The starting design was a 93-residue minibinder that sat with its β-strands against the strands and adjoining loops of its target, a thioesterase domain-containing protein from Bacteroidota. All structures were computed rather than measured, so every effect on binding is a prediction.

Target sequence: MNSTSESNPRLDFFRARIGQSLKDGLSPLGRWLSGTLRAVDYGQISVEFSVREDMTNPMGVLHGGAAAAIMDDVVGMMVFTLGRDYGYTSVNLNCDFLSAARLGDVLTANARVVRAGRNIIHCECQIVKSEGKIVAKCASNLIQTGVKLPE

Starting binder sequence: DRDARAVLRRLARELGLERVPAAPVSRDDDGRVSANLDPRVELRDGRRARVFAWISVPSPRRRRASSSFIASARDVATGERVDLTDVRFLRRD

Modelled complex:
């Protein structure tokens, strides 16, 4: 096991919250999603979600928009773990919706940085069901903004 | 199937397991394979911990694509983080 990964205040913030609900987190969208943080490291994060009725379409299936919201929020938290001085904003979120998830299903969103440049961060996220079926995936690019982040 | 076995072997190595775990494997359209493992284990000192691990490995044909591995452990009773070097577990049925 390697425990010598990078450390910064934002990564430490998430590390202290492993196993906890994100219902009290920084993002109003993230609070509504109410995931549980399962693991976090520099440029990687895994968050668990339960499919609630307010996340479903009329057929009881996880709404594509809700899946996109999950992936976008998880990617945002993952980028935060890089400890950058400036905030990043999404340029795109290219989603594929690959299989159904239904009310009561437990999902894991796994996000990773693919490439972290000075100006552009490229990353990916997948949502999987407990049996390994991929529900959705995305690729996203984020660009650095002029907004300085607090320490 | 061969890729699935390979990713589970790598997961076992990363976690220090003696045996390859039986865990669900996810396959992406471009051949990337991933797996999650989420066992409860007993530590040397008798405490119980919950371990989470995720691994993602590119197709062997993707020479420059990267792998990912992430894991965490926490005490079941207190919720506090447990150092993964303190975790001892065997894949068990």
């Amino acid at each position: 096991m390697n425990s010598t990964s990078e450390s910064n205040p934002r990564l430490d913030f998430f590390r202290a919250r492993i196993g906890q609900s994100l219902k009290d987190g920084l993002s109003p969208l993230g609070r509504w999603l109410s995931g549980t943080l399962r693991a976090v490291d520099y440029g990687q994060i895994s968050v668990e979600f339960s499919v609630r009725e307010d996340m479903t379409n009329p057929m009881g299936v996880l709404h594509g928009g809700a899946a996109a919201a999950i992936m976008d929020d998880v990617v945002g938290m993952m980028v935060f773990t890089l400890g950058r001085d400036y905030g990043y904003t999404s340029v795109n979120l290219n989603c594929d919706f690959l299989s159904a998830a239904r009310l009561g299903d437990v999902l894991t969103a796994n996000a990773r940085v693919v490439r972290a440049g000075r100006n552009i961060i490229h990353c990916e996220c997948q949502i999987v069901k407990s049996e390994g079926k991929i529900v959705a995936k995305c690729a996203s690019n984020l660009i650095q903004t002029g907004v300085k982040l607090p320490e | 199937d061969r890729d699935a076995r390979a990713v589970l072997r790598r997961l076992a190595r990363e976690l220090g397991l003696e045996r390859v775990p039986a865990a669900p494997v996810s396959r992406d359209d471009d051949g990337r394979v991933s797996a999650n493992l989420d066992p409860r284990v007993e530590l040397r000192d008798g405490r119980r911990a919950r371990v989470f691990a995720w691994i993602s490995v590119p197709s062997p044909r993707r020479r420059r694509a990267s792998s990912s591995f992430i894991a965490s452990a926490r005490d079941v009773a207190t919720g506090e983080r447990v150092d993964l070097t303190d975790v001892r577990f065997l894949r068990r049925d």

On the binder's fourth strand, F52 rested against target R38, A39, S46 and T108, and W54 against target N110. The fifth strand supplied further packing through I70 and S72, and hydrogen bonds to target Q44 through S68 and the F69 backbone. Binder D28 and D38 formed salt bridges with target K137 and R38, respectively. A script chose the mutations and applied them to the template, meaning the best design so far.

The first variant combined S26I and R32Q. Binder S26 had hydrogen-bonded to the backbone of target G132 and touched target I134, while binder R32 lay near the similarly charged target R112. The predicted consequence for complex formation was a large loss, and no reliable binding pose emerged. Losing the serine hydroxyl may have outweighed any relief of repulsion, although the mutations were not tested separately.

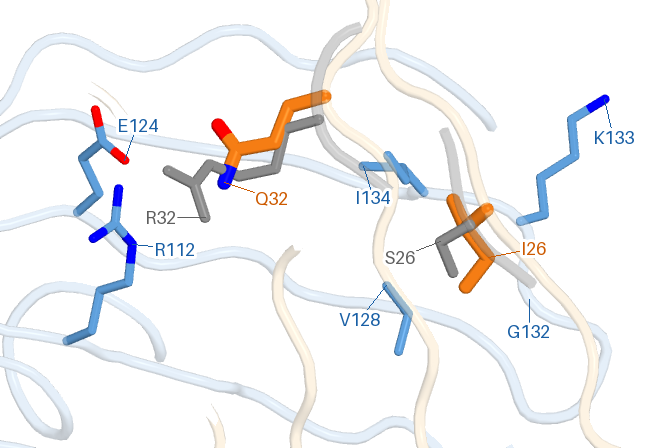
S26I and R32Q overlaid on the template's pose, with old side chains in gray, new ones in orange and target residues, including R112, G132 and I134, in blue. Only one of the repeated predictions is pictured each time, with dashes for its possible hydrogen bonds; only those that persist from model to model count as bonds in the text.

R50M and R81A removed binder arginines that lay near target R38 and R15, respectively. Much weaker binding was computed for the pair, and the binder could not be placed with confidence. Despite their positive neighbors, one or both arginines may have been useful at the interface or within the binder's own fold.

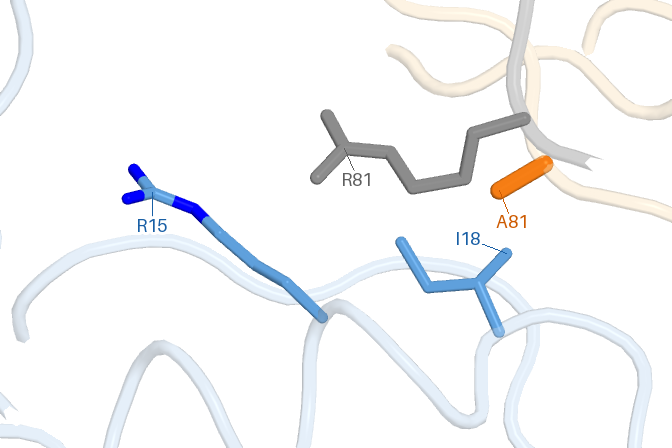
R81A overlaid on the template's pose, beside target R15 and I18.

F52N put a small amide in place of the binder ring that lay against target R38, A39, S46 and T108. The binder bearing it was predicted to fall far short of the template. Its position on the target became uncertain, probably because asparagine could not cover the nonpolar surface offered by alanine, the threonine methyl group and the arginine stem.

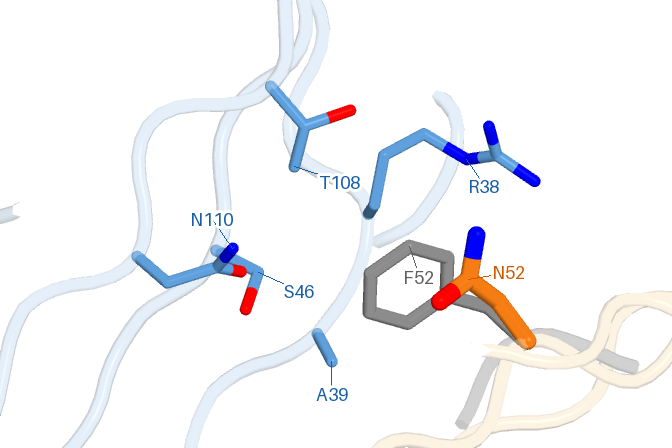
F52N overlaid on the template's pose, among target R38, A39, S46 and T108.

V57L and R74V were introduced together. Binder V57, on the fourth strand, had no persistent target contact, while R74, on the fifth, touched target G19. On this prediction, the pair made binding stronger, and the variant became the template. L57 still made no lasting contact, but V74 packed against target I18. Binder R50 gained packing against target R38 and a salt bridge with target E48, and binder R81 exchanged its like-charge approach to target R15 for a hydrogen bond to that residue's backbone. Valine plausibly suited the hydrophobic I18 better than arginine had, although a contribution from V57L could not be excluded.

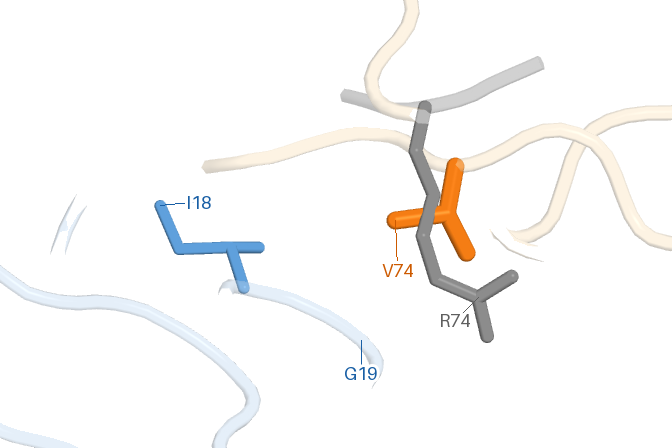
R74V beside target I18 and G19.

V74A then shortened the binder valine that touched target I18. Predicted affinity fell. A74 made no persistent target contact, and a new hydrogen bond from binder W54 to target Q126 did not compensate. This suggested that position 74 needed enough nonpolar bulk to reach I18, and valine was retained.

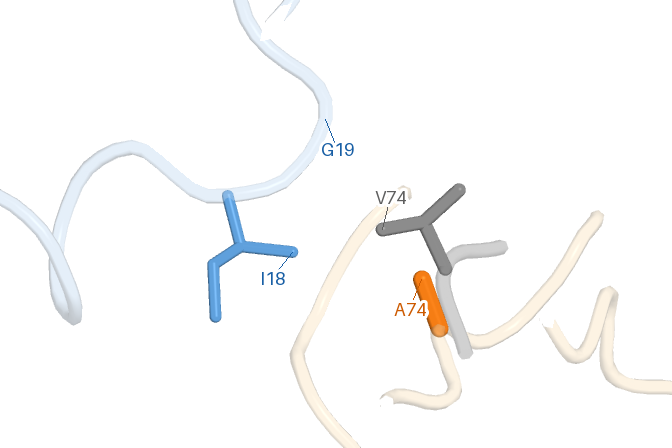
V74A beside target I18 and G19.

R81Q altered the binder loop residue that hydrogen-bonded to the backbone of target R15 and leaned on target I18. The computed outlook for binding was negative. Glutamine kept both interactions, so the contacts did not explain the decline; arginine's charge or longer reach may have mattered.

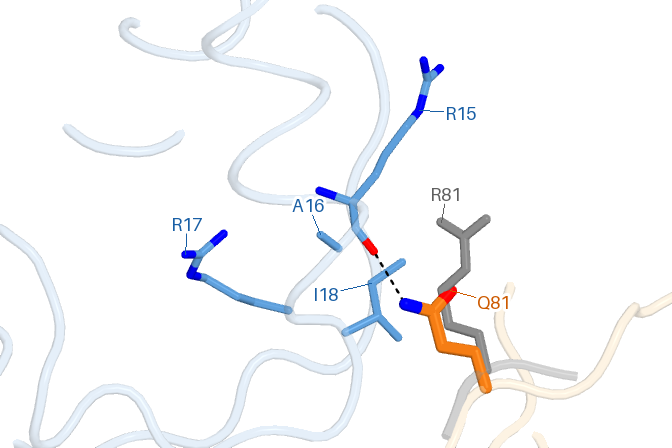
R81Q alongside target R15, A16, R17 and I18.

F52N was next paired with R81A, removing both the binder ring beside target R38 and A39 and the binder arginine beside target R15 and I18. The modeled effect on complex formation was a large loss, with no dependable pose. Two separate patches had presumably been weakened, but this variant could not apportion the damage.

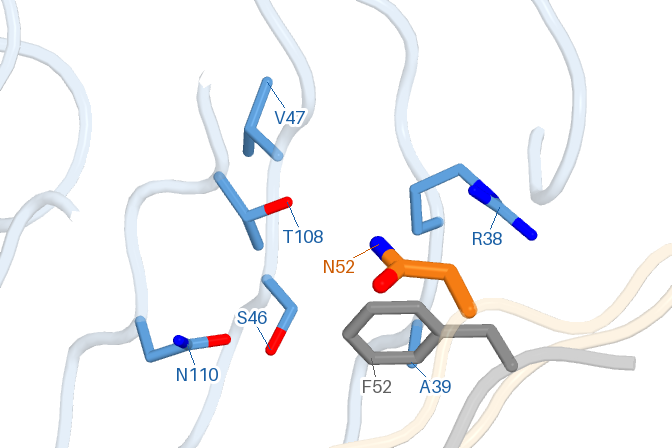
F52N overlaid on the template's pose, near target R38, A39, S46, V47 and T108.

F52N was then made alone in the same template, where the ring still met target R38, A39, S46 and T108. Computed binding was much weaker, and no bound arrangement could be trusted. The mutation was thus damaging with or without V57L and R74V, consistent with an anchoring role for the ring.

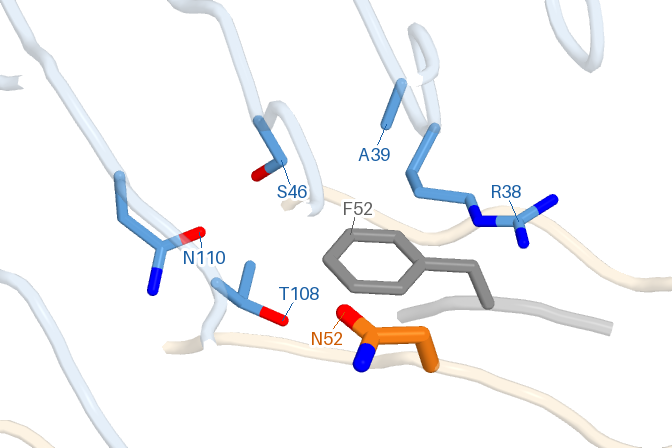
F52N among target R38, A39, S46, T108 and N110.

F52L offered the same target patch an aliphatic side chain in place of the aromatic one. This binder was predicted to underperform the template by a wide margin, and its placement was unresolved. Taken with the asparagine variants, this implied that hydrophobicity alone was insufficient and that the breadth and flatness of phenylalanine mattered.

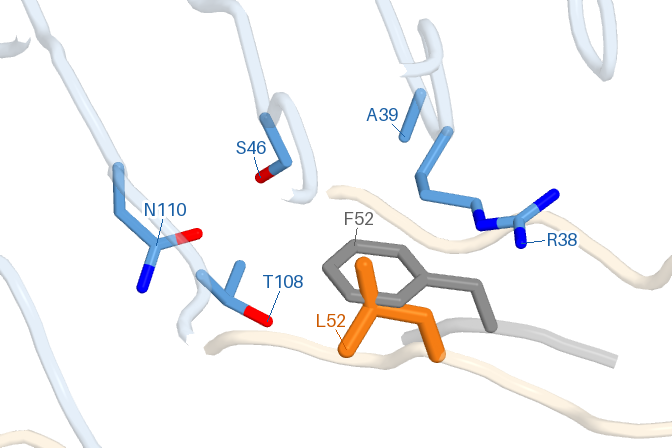
F52L among target R38, A39, S46, T108 and N110.

F69R changed a residue on the binder's fifth strand whose backbone hydrogen-bonded to target Q44. The prediction was for far weaker binding, without a well-defined pose. Arginine can make the same backbone bond, so that contact did not account for the result. The phenyl ring may instead have supported the binder's fold and held the strand in position.

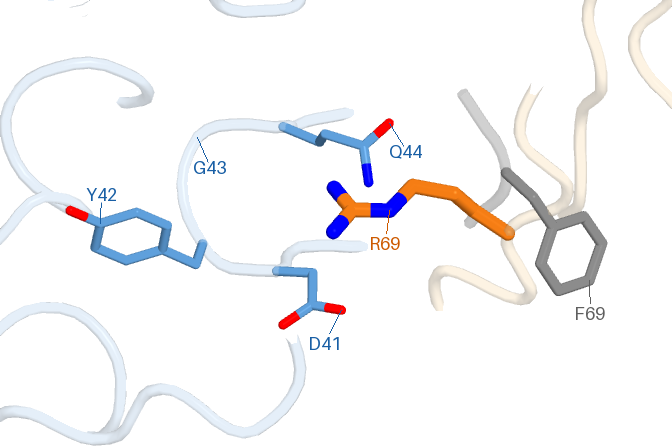
F69R overlaid on the template's pose, near target D41, Y42, G43 and Q44.

G79A added a methyl group to a binder loop residue that only grazed target I18. The variant showed a large loss of predicted affinity and could not be reliably positioned. Glycine permits backbone angles that are unfavorable for alanine, so the mutation may have distorted the loop leading to binder R81.

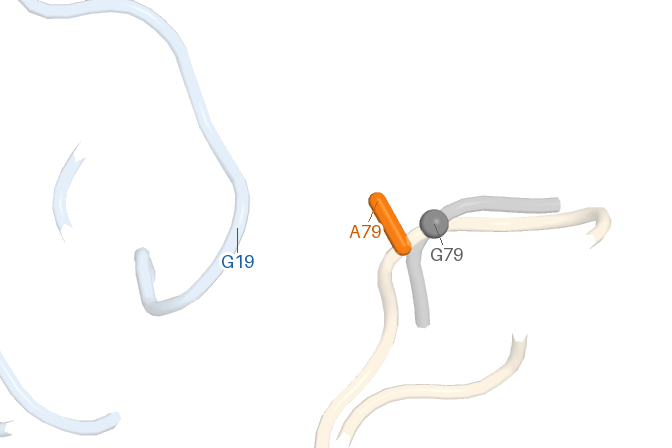
G79A near target G19.

S68Y replaced the small fifth-strand serine that hydrogen-bonded to target Q44. The modeled binding outlook was strongly negative, and no convincing complex emerged. Tyrosine also carries a hydroxyl, but its ring probably put that group too far out to preserve the bond and crowded the interface.

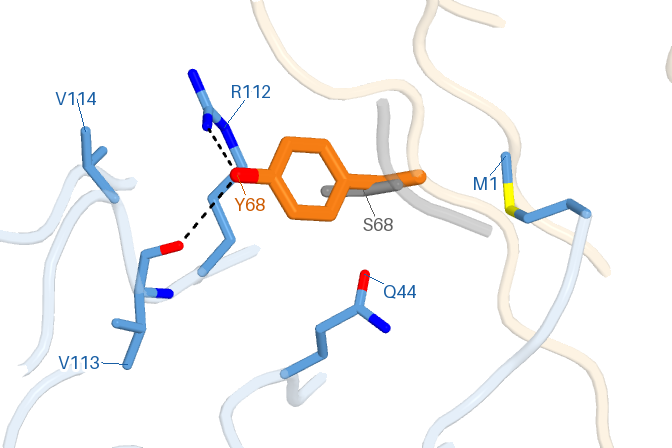
S68Y with target Q44, R112, V113 and V114.

L17A trimmed a binder loop residue that had no lasting contact with the target. The predicted consequence for complex formation was a gain, and the mutation joined V57L and R74V in the template. A17 likewise made no persistent contact, but binder W54 acquired a hydrogen bond to target Q126. The benefit was presumably indirect, perhaps a shift in how the binder settled. The same bond had appeared with V74A, so it did not by itself guarantee improvement.

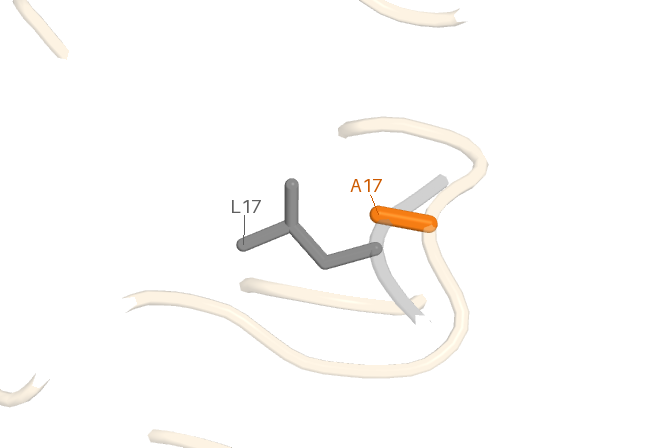
L17A in the binder, with no target residue near enough to be drawn.

R44P, in a binder loop, was combined with I55L, on the fourth strand; neither original residue had steadily touched the target. Much weaker binding was computed. The new residues made no stable target contact either, yet the salt bridge between binder D28 and target K137 disappeared, suggesting a change transmitted through the binder's fold.

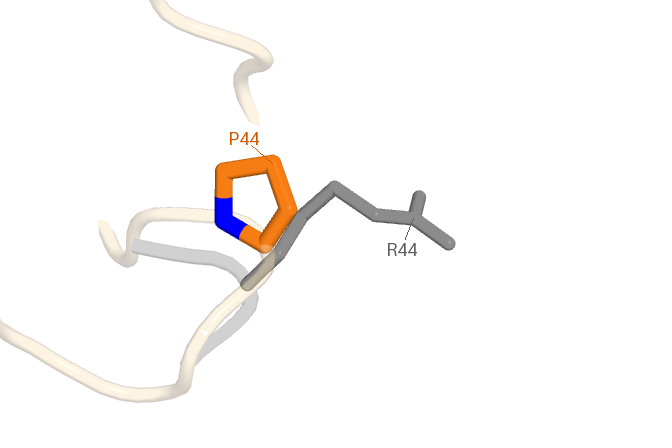
R44P in the binder, with no target residue within drawing range.

R44P was also made alone, at the same loop position without a regular target partner. The binder bearing it was predicted to perform far below the template, so I55L was not needed for a large loss. P44 gained no target contact. Binder D38 lost its salt bridge with target R38 as well as its like-charge proximity to target E48, binder R50 stopped packing against target R38, and binder R81 again approached the charge of target R15. Proline restricts the backbone and lacks an amide hydrogen, and may have reshaped the loop between binder D38 and R50.

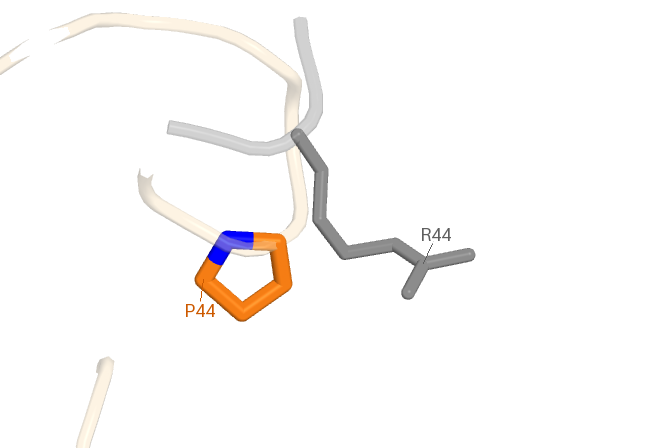
R44P with the template overlaid on the variant's pose and no target residue close enough to show.

P39V and D93R changed two binder loop residues, neither in sustained contact with the target. On this prediction, binding became far weaker. Neither replacement engaged the target, but binder R50 lost its packing against target R38 and its salt bridge with target E48. Binder S72 also lost its hydrogen bond to the target R38 backbone, and binder R81 came near the charge of target R15. A loosened loop or the charge reversal could have displaced these residues, but the two effects were not separated.

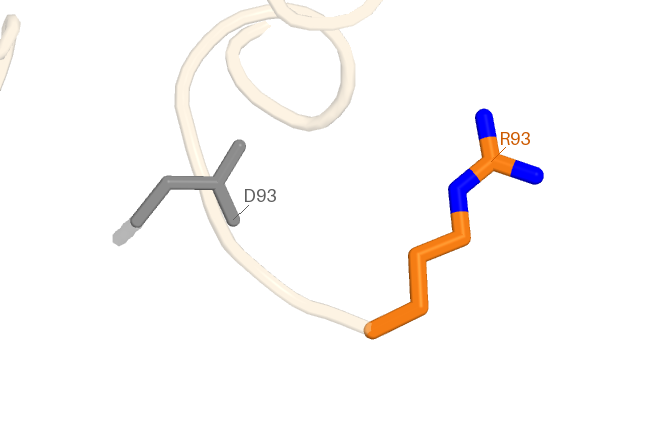
D93R with the template overlaid on the variant's pose and no target residue close enough to show.

The best design overall carried L17A, V57L and R74V. It was predicted to bind far better than the starting design, with a confidently modeled interface.

Final binder sequence: DRDARAVLRRLARELGAERVPAAPVSRDDDGRVSANLDPRVELRDGRRARVFAWISLPSPRRRRASSSFIASAVDVATGERVDLTDVRFLRRD

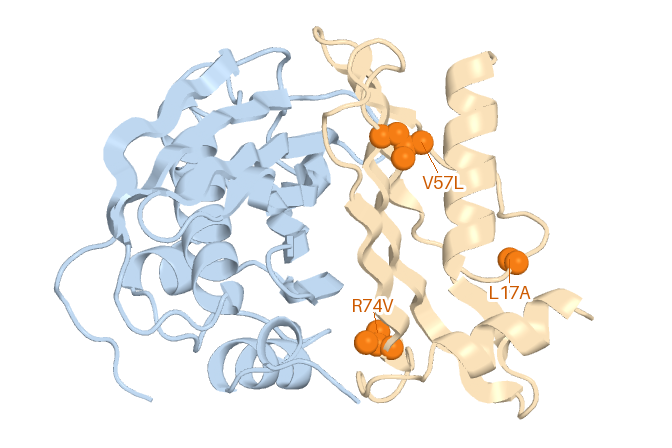
The whole final complex, with the target in pale blue, the binder in pale orange and side chains that differ from the start as orange spheres.

Taken together, the predictions favored a binder whose fourth and fifth strands carried the interface. Position 52 called for phenylalanine against target R38, A39, S46 and T108, with neither leucine nor asparagine an adequate substitute. Position 74 was best served by valine, which reached target I18, and position 68 by a small hydrogen-bonding serine facing target Q44. At binder position 81, arginine was preferred to glutamine beside target R15 and I18. In the final model, binder W54 lay against target N110, R112 and Q126, binder I70 and S72 packed around target A39, and binder D28, D38 and R50 formed salt bridges with target K137, R38 and E48, respectively, although none of these binder positions was tested alone.

Away from the main contacts, the predictions favored alanine over leucine at binder position 17 and the retention of binder F69 and G79. They argued against a bulky ring at position 68, proline at position 44, and removing binder arginines merely because a positive target residue lay nearby.